# Side-chain replacements in a minibinder against a bacterial S4 domain protein

The target was a bacterial RNA-binding S4 domain-containing protein.

Target sequence: MEKPRLDKWLWQARLFKTRVLAAREIRAGHVRVNGGRVKPSRSLEQDDLLAIRREGFIQQLRIVDYAARRGPPKEAAMLYEETKATETARLDAAARHKAGTARAPAPAGRPDKRQRRNIRRSLGKG

Starting minibinder: PSVDELVSRSYRILQRAAEERRPLTEEERRELVSLFGEIAREKGASRKSIRRLFLTLAAFAGSADENERFADELVDRVFQ

In silico complex, binder last:
Amino acid sequence: MEKPRLDKWLWQARLFKTRVLAAREIRAGHVRVNGGRVKPSRSLEQDDLLAIRREGFIQQLRIVDYAARRGPPKEAAMLYEETKATETARLDAAARHKAGTARAPAPAGRPDKRQRRNIRRSLGKG
Amino acid sequence: PSVDELVSRSYRILQRAAEERRPLTEEERRELVSLFGEIAREKGASRKSIRRLFLTLAAFAGSADENERFADELVDRVFQ
């Protein structure tokens, strides 16, 4: 399988709702690969580390696999491993929102919250 | 501590400095070298992997040039 473009992979992984939005966020510098700014056309390598600026936290994950298609949420979640710290921060942010803040996170371009739950066993940060 | 805990501690140091819009202190730099040394040992990680991890955790903290410079120093210290 060909190494995918970052923008397409992010959409396939359900980390962004559309490929156009993923490309926009990459160009804005809100998605970093191995610590650096990149173009939406960046060819991903297995084990690349991503940092994605979210509302209220930084999502950090490792590329585990490639996909031929944008599959259902469970398949999409298997394309990456997310850090435990990220999972905790995401859950804390969601809990704060649910507990009564009137301001909702900015949902445009955000992945489905189910998609951010990870199957992480360990961090590939080695 | 687990690798997850070591990574979380490293992340918190970097994000706190970023939120406060200040450079890392010398104590924070030493602590990061120590934490990444433990991570490298626990994972059997390579120089390349440790460098990538640090730069990823620091992605939205500080300047790119300073992050690259410290990443090189950190890797040298961890693997000496």
């Amino acid at each position: 399988m060909e190494k995918p473009r970052l923008d397409k992979w992010l959409w396939q992984a359900r980390l962004f709702k559309t490929r156009v939005l993923a490309a926009r966020e990459i160009r804005a510098g809100h998605v970093r690969v191995n610590g650096g700014r990149v173009k939406p056309s960046r060819s991903l390598e297995q084990d690349d580390l991503l940092a994605i600026r979210r509302e209220g936290f930084i999502q950090q994950l490792r590329i585990v696999d490639y996909a031929a298609r944008r599959g259902p949420p469970k398949e999409a979640a298997m394309l990456y491993e997310e850090t435990k710290a990220t999972e905790t921060a995401r859950l804390d942010a969601a809990a704060r929102h649910k507990a009564g803040t009137a301001r909702a996170p900015a949902p445009a371009g955000r992945p489905d919250k189910r998609q951010r739950r990870n199957i992480r066993r360990s961090l590939g940060k080695g | 501590p687990s690798v997850d805990e070591l990574v979380s501690r490293s992340y918190r140091i970097l994000q706190r400095a970023a939120e406060e819009r200040r450079p890392l202190t010398e104590e924070e730099r030493r602590e990061l070298v120590s934490l990444f040394g433990e991570i490298a040992r626990e994972k059997g990680a390579s120089r390349k992997s440790i460098r990538r991890l640090f730069l990823t955790l620091a992605a939205f903290a500080g300047s790119a040039d300073e992050n690259e410079r410290f990443a090189d120093e950190l890797v040298d210290r961890v693997f000496q």

All structures and binding effects here were computed, and none was measured.

## R52K

The predicted effect of R52K on binding was favorable. In the binder's third helix, arginine had rested against target N34. Lysine kept that contact, reached L49 and hydrogen-bonded to the backbone of D47, suggesting that its shorter chain placed the positive charge better. This candidate became the current lead.

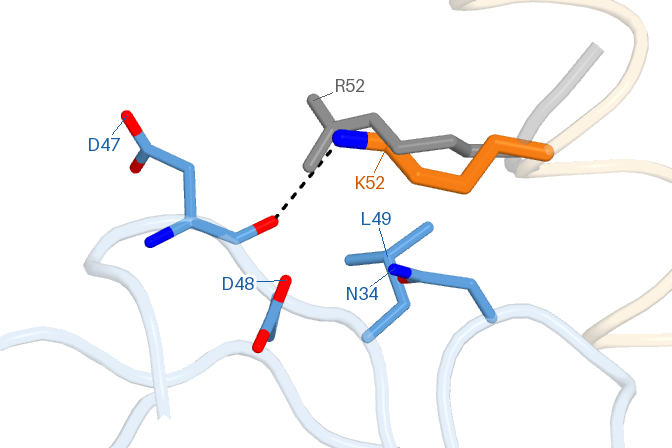
R52K near target N34, D47 and L49, with the old side chain gray, the new one orange and target residues blue. The close-ups each come from a single predicted structure, whose polar contacts are dashed; the discussion ignores those that don't recur across predictions.

## S8D/K52G/F60G

S8D/K52G/F60G severely destabilized the modelled complex, leaving no reliable pose. Binder S8, in the first helix, had touched target A85, while the loop residue F60 had nestled among target H30, R32, A51, I52, R53 and I58. Stripping the side chains from both F60 and K52 plausibly removed key anchors, though the replacements were not tested separately.

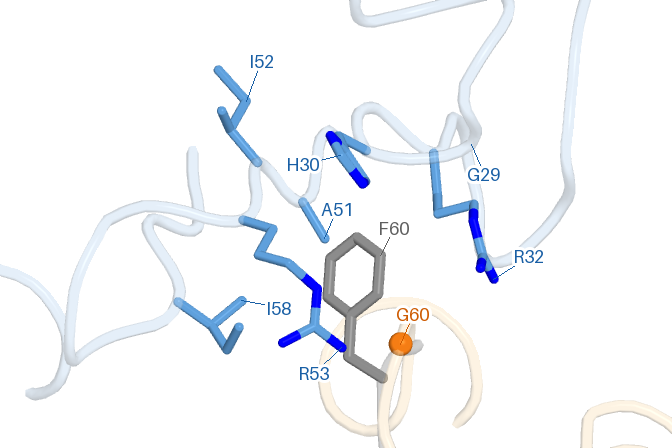
F60G overlaid on the earlier pose, near target H30, R32, A51, I52, R53 and I58.

## A45P/L57Q/A59S

With A45P/L57Q/A59S, predicted binding improved. The pose shifted, and the binder's loop residue S59 added a backbone hydrogen bond to target R32, which alanine had only rested against in the current lead. Q57, in the third helix, met target Q60 as leucine had, and loop position 45 still made no lasting contact. No single replacement could be credited, and all three were carried forward.

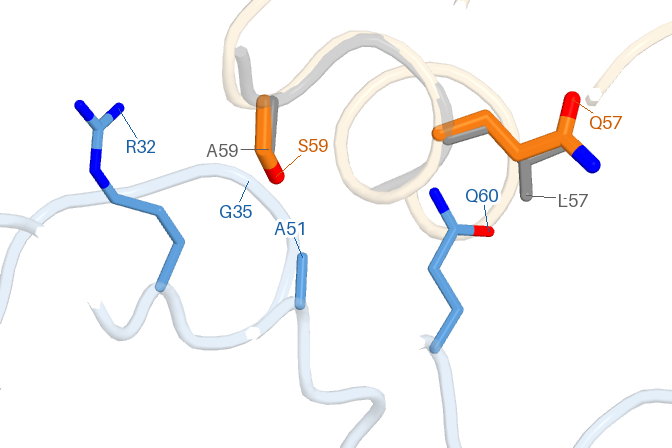
A59S and L57Q near target R32, G35, A51 and Q60.

## K52H

K52H probably impaired binding, according to the prediction. Histidine still touched target N34 but lost L49 and the hydrogen bond to D47. Shorter, more rigid and usually uncharged, it seemed a poor stand-in for lysine, so K52 stayed.

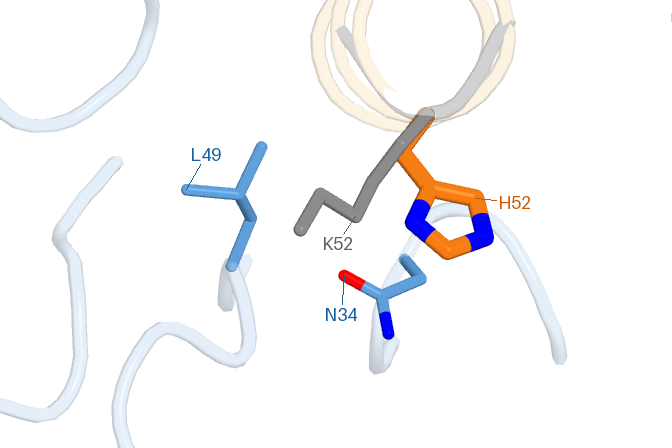
K52H near target N34 and L49, with the old binder overlaid on the new pose.

## S8V/L53Q/A64E

The computed effect of S8V/L53Q/A64E was essentially nil. Valine turned a faint contact with target A85 into firmer contact with A85 and T88. Q53, in the third helix, only grazed target L49, as leucine had, and E64, in the fourth, newly reached target G36. Binder S59 lost its hydrogen bond to R32. The extra contacts brought no net gain, and the candidate was set aside.

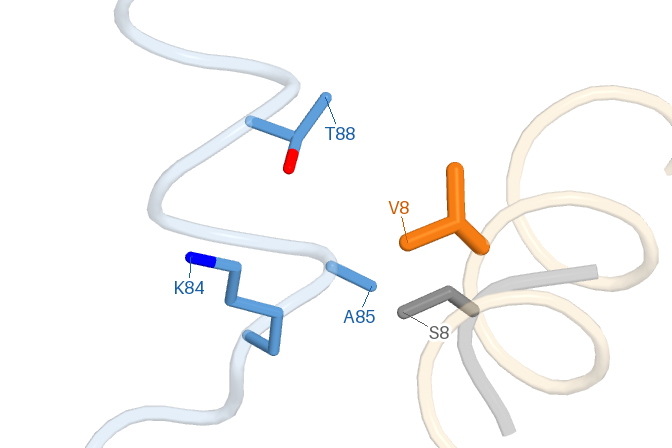
S8V near target K84, A85 and T88.

## A64E

A64E alone left the modelled complex about as stable as before. Alanine had made no lasting contact, and glutamate only brushed the target's G35, G36 and R37 loop. An opposite charge near R37 might have looked attractive, but such a glancing approach apparently offered little. The current lead was unchanged.

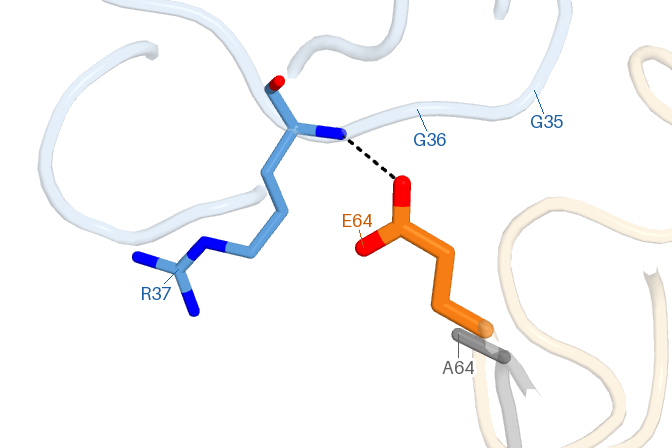
A64E beside target G35, G36 and R37.

## V3A

With V3A, predicted binding held steady. Neither residue made lasting contact with the target from this spot near the start of the first helix, which likely explained the indifference. The replacement was not kept.

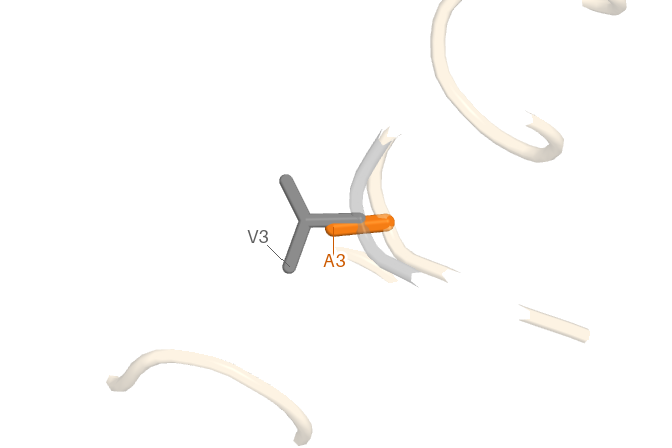
V3A, with no target residue close enough to draw.

## L53V/L55I/F60L

L53V/L55I/F60L was expected to impair binding badly. In the third helix, V53 and I55 made firmer contact with target L49 and G35, respectively, and binder S59 also reached G35. L60 retained most of phenylalanine's neighbors and gained a backbone hydrogen bond to target R53, but lost H30.

Leucine may have filled the site less well than a flat ring, or the two beta-branched residues may have strained the helix. This candidate could not distinguish those explanations and was dropped.

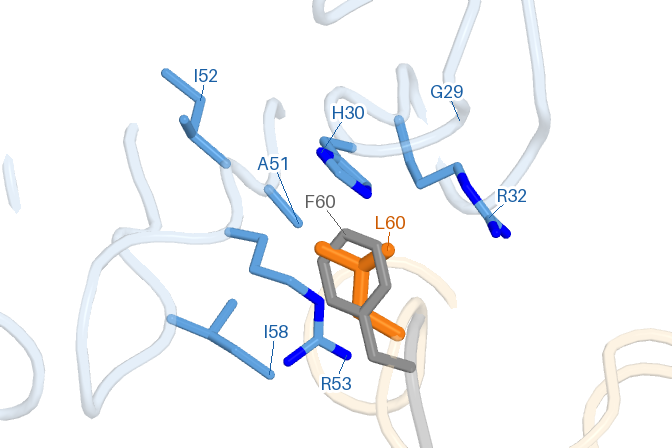
F60L near target H30, R32, A51, I52, R53 and I58.

## E19D/Q57I/S59E

The predicted effect of E19D/Q57I/S59E was strongly unfavorable. No dependable pose emerged, so only the old contacts offered clues. Binder E19, in the first helix, had skimmed target G56, while Q57 met Q60 and S59 sat against R32. Glutamate at 59 might have been too large despite a charge complementary to R32, but either other replacement could have contributed.

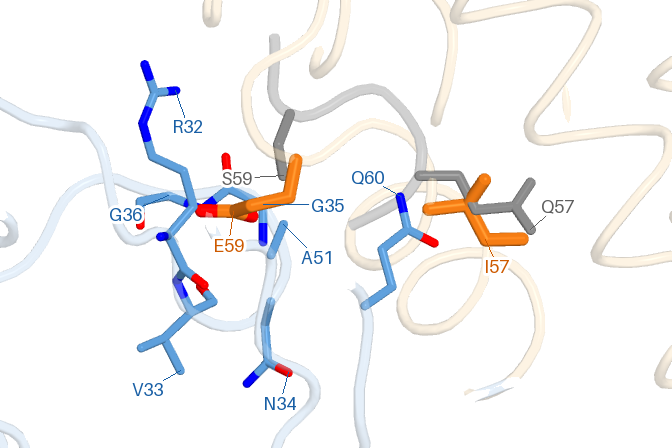
S59E and Q57I overlaid on the earlier pose, near target R32, G35, A51 and Q60.

## S59Y

S59Y greatly destabilized the predicted complex. Tyrosine hydrogen-bonded to the target backbone at G29, H30 and V31 and lay against H30, R32, A51 and I58. However, the backbone hydrogen bond from position 59 to R32 disappeared, and binder F60 lost contact with target R32 and I52.

The new ring seemed to compete for the site F60 already occupied, at a cost its hydrogen bonds did not repay. Serine stayed.

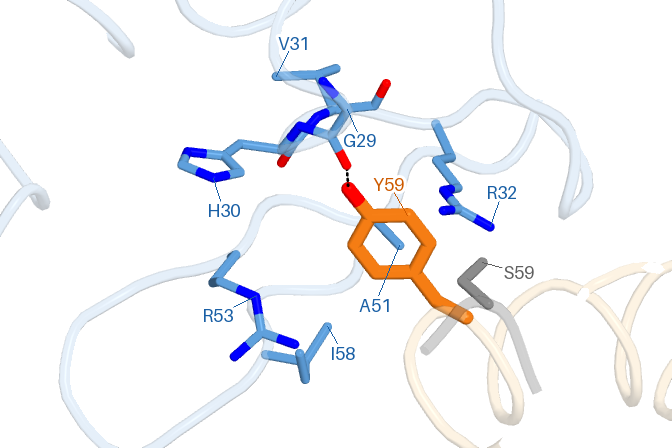
S59Y near target G29, H30, V31, R32, A51 and I58.

## A18Q/L55M/F60S

With A18Q/L55M/F60S, predicted binding weakened sharply, and the binder could not be placed reliably. A18, in the first helix, had only grazed target I58, and L55 had been similarly peripheral at N34 and G35. Trading the extensively engaged F60 ring for a small polar serine was the likeliest cause, though it was not isolated.

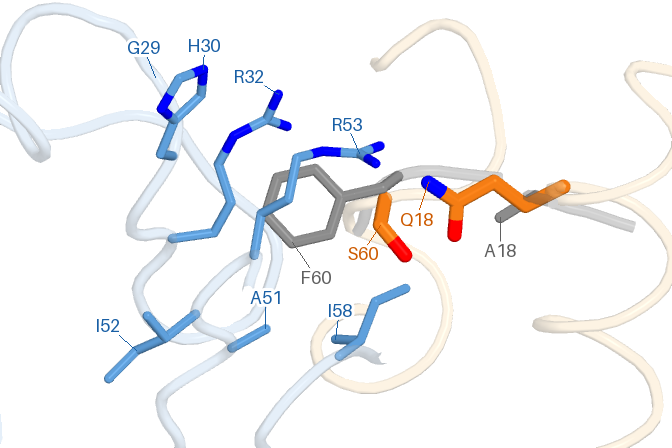
F60S and A18Q overlaid on the earlier pose, near target H30, R32, A51, R53 and I58.

## Y11F/E19Q/L55M

Y11F/E19Q/L55M probably weakened binding in the model. Binder Y11, in the first helix, had hydrogen-bonded to the backbone of target I58 and contacted Q60, A85 and A89. Phenylalanine, lacking the hydroxyl, lost that bond and A89, though it lay against I58, Q60 and A85. M55 remained peripheral.

New hydrogen bonds linked binder Q19 and Q15 to the backbones of target G56 and I58, respectively, and the binder's T56 backbone to target Q60. The decline despite these gains suggested that the tyrosine hydroxyl mattered, without proving it. None of the replacements was kept.

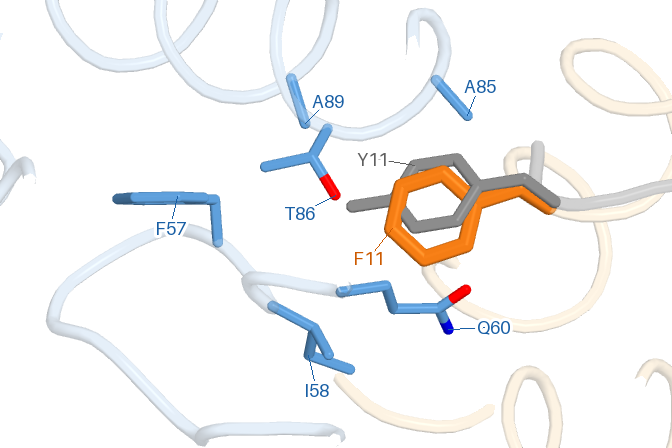
Y11F near target I58, Q60, A85 and A89.

## E19Q/Q57N/F60Y

The computed effect of E19Q/Q57N/F60Y on binding was very unfavorable. Again, hydrogen bonds appeared: binder Q19 to target G56, Q15 to I58, N57 to Q60, and Y60 to the backbone of G29, H30, V31 and A51. Yet Y60 lost target I52, and binder S59 let go of R32 altogether.

The added hydroxyl may have repositioned the ring and its loop, although the other replacements could have shared the blame. The current lead stood.

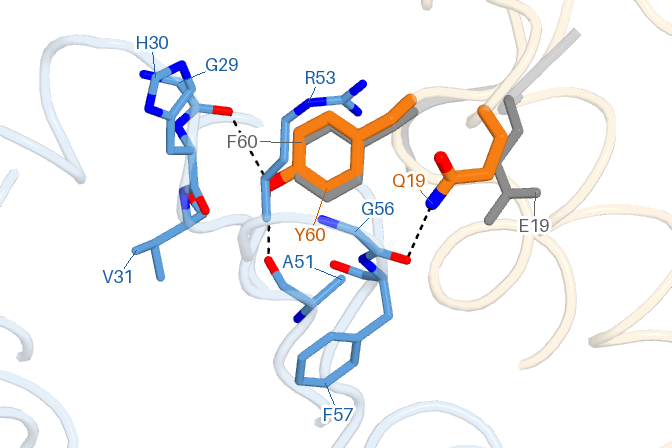
F60Y and E19Q near target G29, H30, V31, A51 and G56.

## Y11M/T56Q/F60V

Y11M/T56Q/F60V heavily destabilized the modelled complex, and no trustworthy pose remained. Methionine could not supply Y11's hydroxyl, and valine was much smaller than F60. Glutamine also lengthened binder position 56, where threonine had rested on target L49 from the third helix. Losing both aromatic residues was a plausible explanation, but individual costs were unknown.

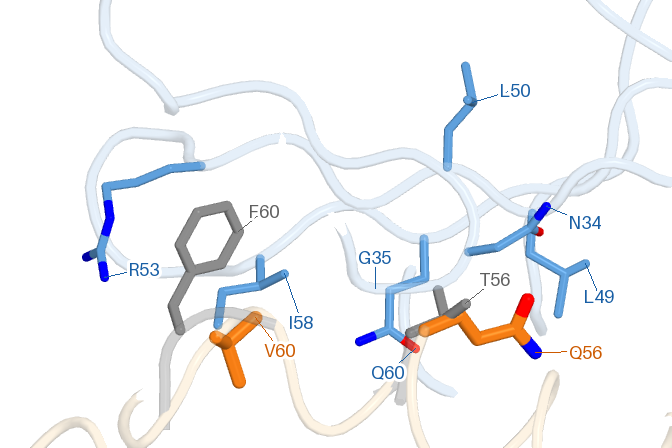
F60V and T56Q overlaid on the earlier pose, near target L49, R53, I58 and Q60.

## Y11L/K52V/L53F

With Y11L/K52V/L53F, predicted binding fell steeply, again without a credible pose. Leucine and valine could not make the side-chain hydrogen bonds that binder Y11 and K52 had formed to target I58 and D47. Phenylalanine added bulk where leucine had only brushed target L49. Since F60 was still present, its ring alone appeared insufficient to hold the interface.

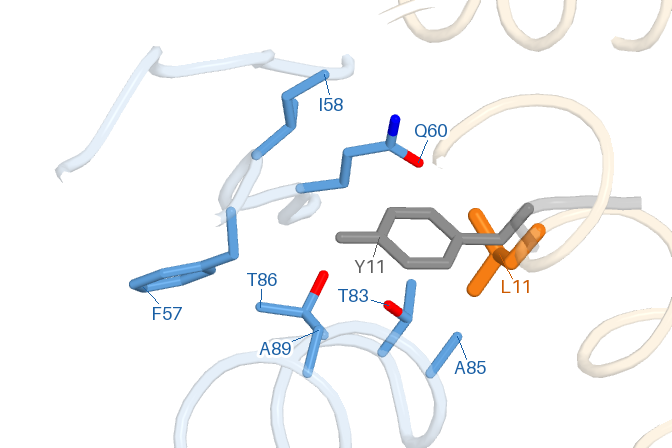
Y11L overlaid on the earlier pose, near target I58, Q60, A85 and A89.

## L55F

L55F was predicted to impair binding. Phenylalanine skimmed target N34 and G35 just as leucine had, and the binder's T56 backbone gained a hydrogen bond to target Q60. These contacts did not explain the decline. Leucine stayed.

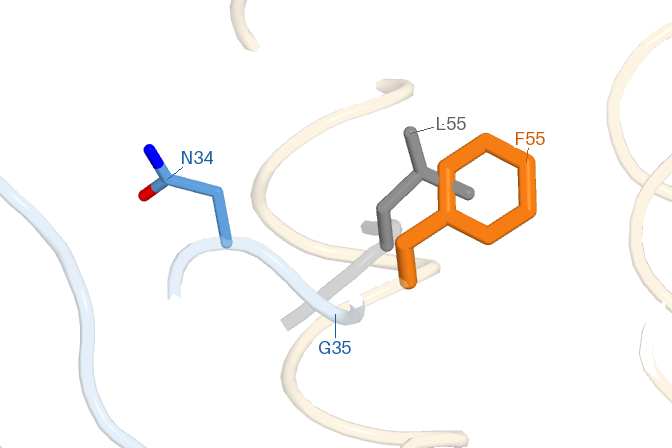
L55F beside target N34 and G35.

## G44R/L53Q/A64E

The predicted effect of G44R/L53Q/A64E was favorable. Binder loop position 44 made no lasting target contact before or after, Q53 grazed target L49, and E64 brushed G35, G36 and R37. S59 lost its hydrogen bond to R32, so the contacts offered no clear reason for the gain.

A64E had been neutral alone and alongside S8V/L53Q. That hinted at a role for G44R, perhaps through loop conformation, but it was never tested alone. All three replacements entered the current lead.

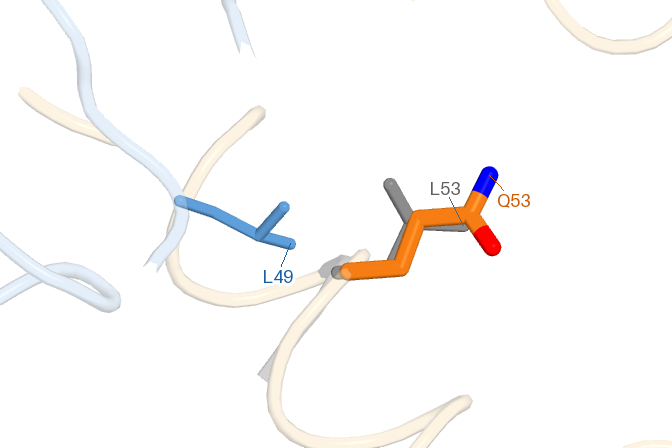
L53Q beside target L49.

## R29K

R29K left the computed stability of the complex essentially unchanged. This position in the binder's second helix kept its positive charge and still had no lasting target contact. Binder Q15 gained a hydrogen bond to the backbone of target G56 without evident benefit, and the replacement was not adopted.

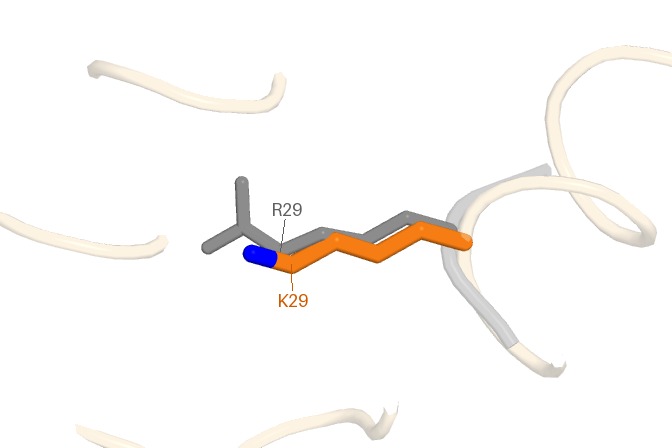
R29K, with no target residue near enough to show.

## The final design

The best candidate overall carried G44R/A45P/R52K/L53Q/L57Q/A59S/A64E. Its predicted binding was far better than that of the starting design, and its interface was modelled with confidence.

Final sequence: PSVDELVSRSYRILQRAAEERRPLTEEERRELVSLFGEIAREKRPSRKSIRKQFLTQASFAGSEDENERFADELVDRVFQ

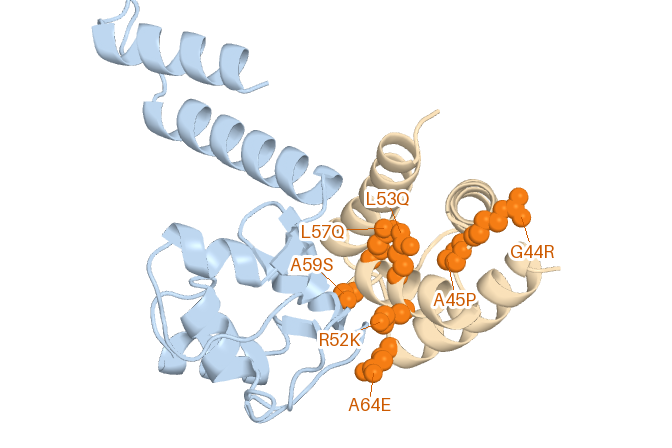
The whole final complex, with the target pale blue, the binder pale orange and side chains that differ from the start as orange spheres.

## What this target wants from a binder

The predictions favored phenylalanine at binder position 60, set among target H30, R32, A51, I52, R53 and I58, and tyrosine at 11, bonding to the I58 backbone and contacting Q60, A85 and A89. Every candidate that altered either fared worse, though always with other replacements present. Single replacements gave firmer support to lysine at 52, which reached target N34, L49 and the D47 backbone and outperformed both arginine and histidine.

Position 59 appeared to need a small residue against target R32, leaving room for F60, although its backbone hydrogen bond was dispensable. Binder T56 on target L49, Q57 on Q60 and Q15 on F57 completed the interface. Binder R21 remained near the like-charged target R53, a possible repulsion that went untested.

The predictions argued against aromatic bulk at 55 or 59, and against giving up the contacts of Y11, K52 or F60 in exchange for extra hydrogen bonds, which repeatedly accompanied weaker modelled binding.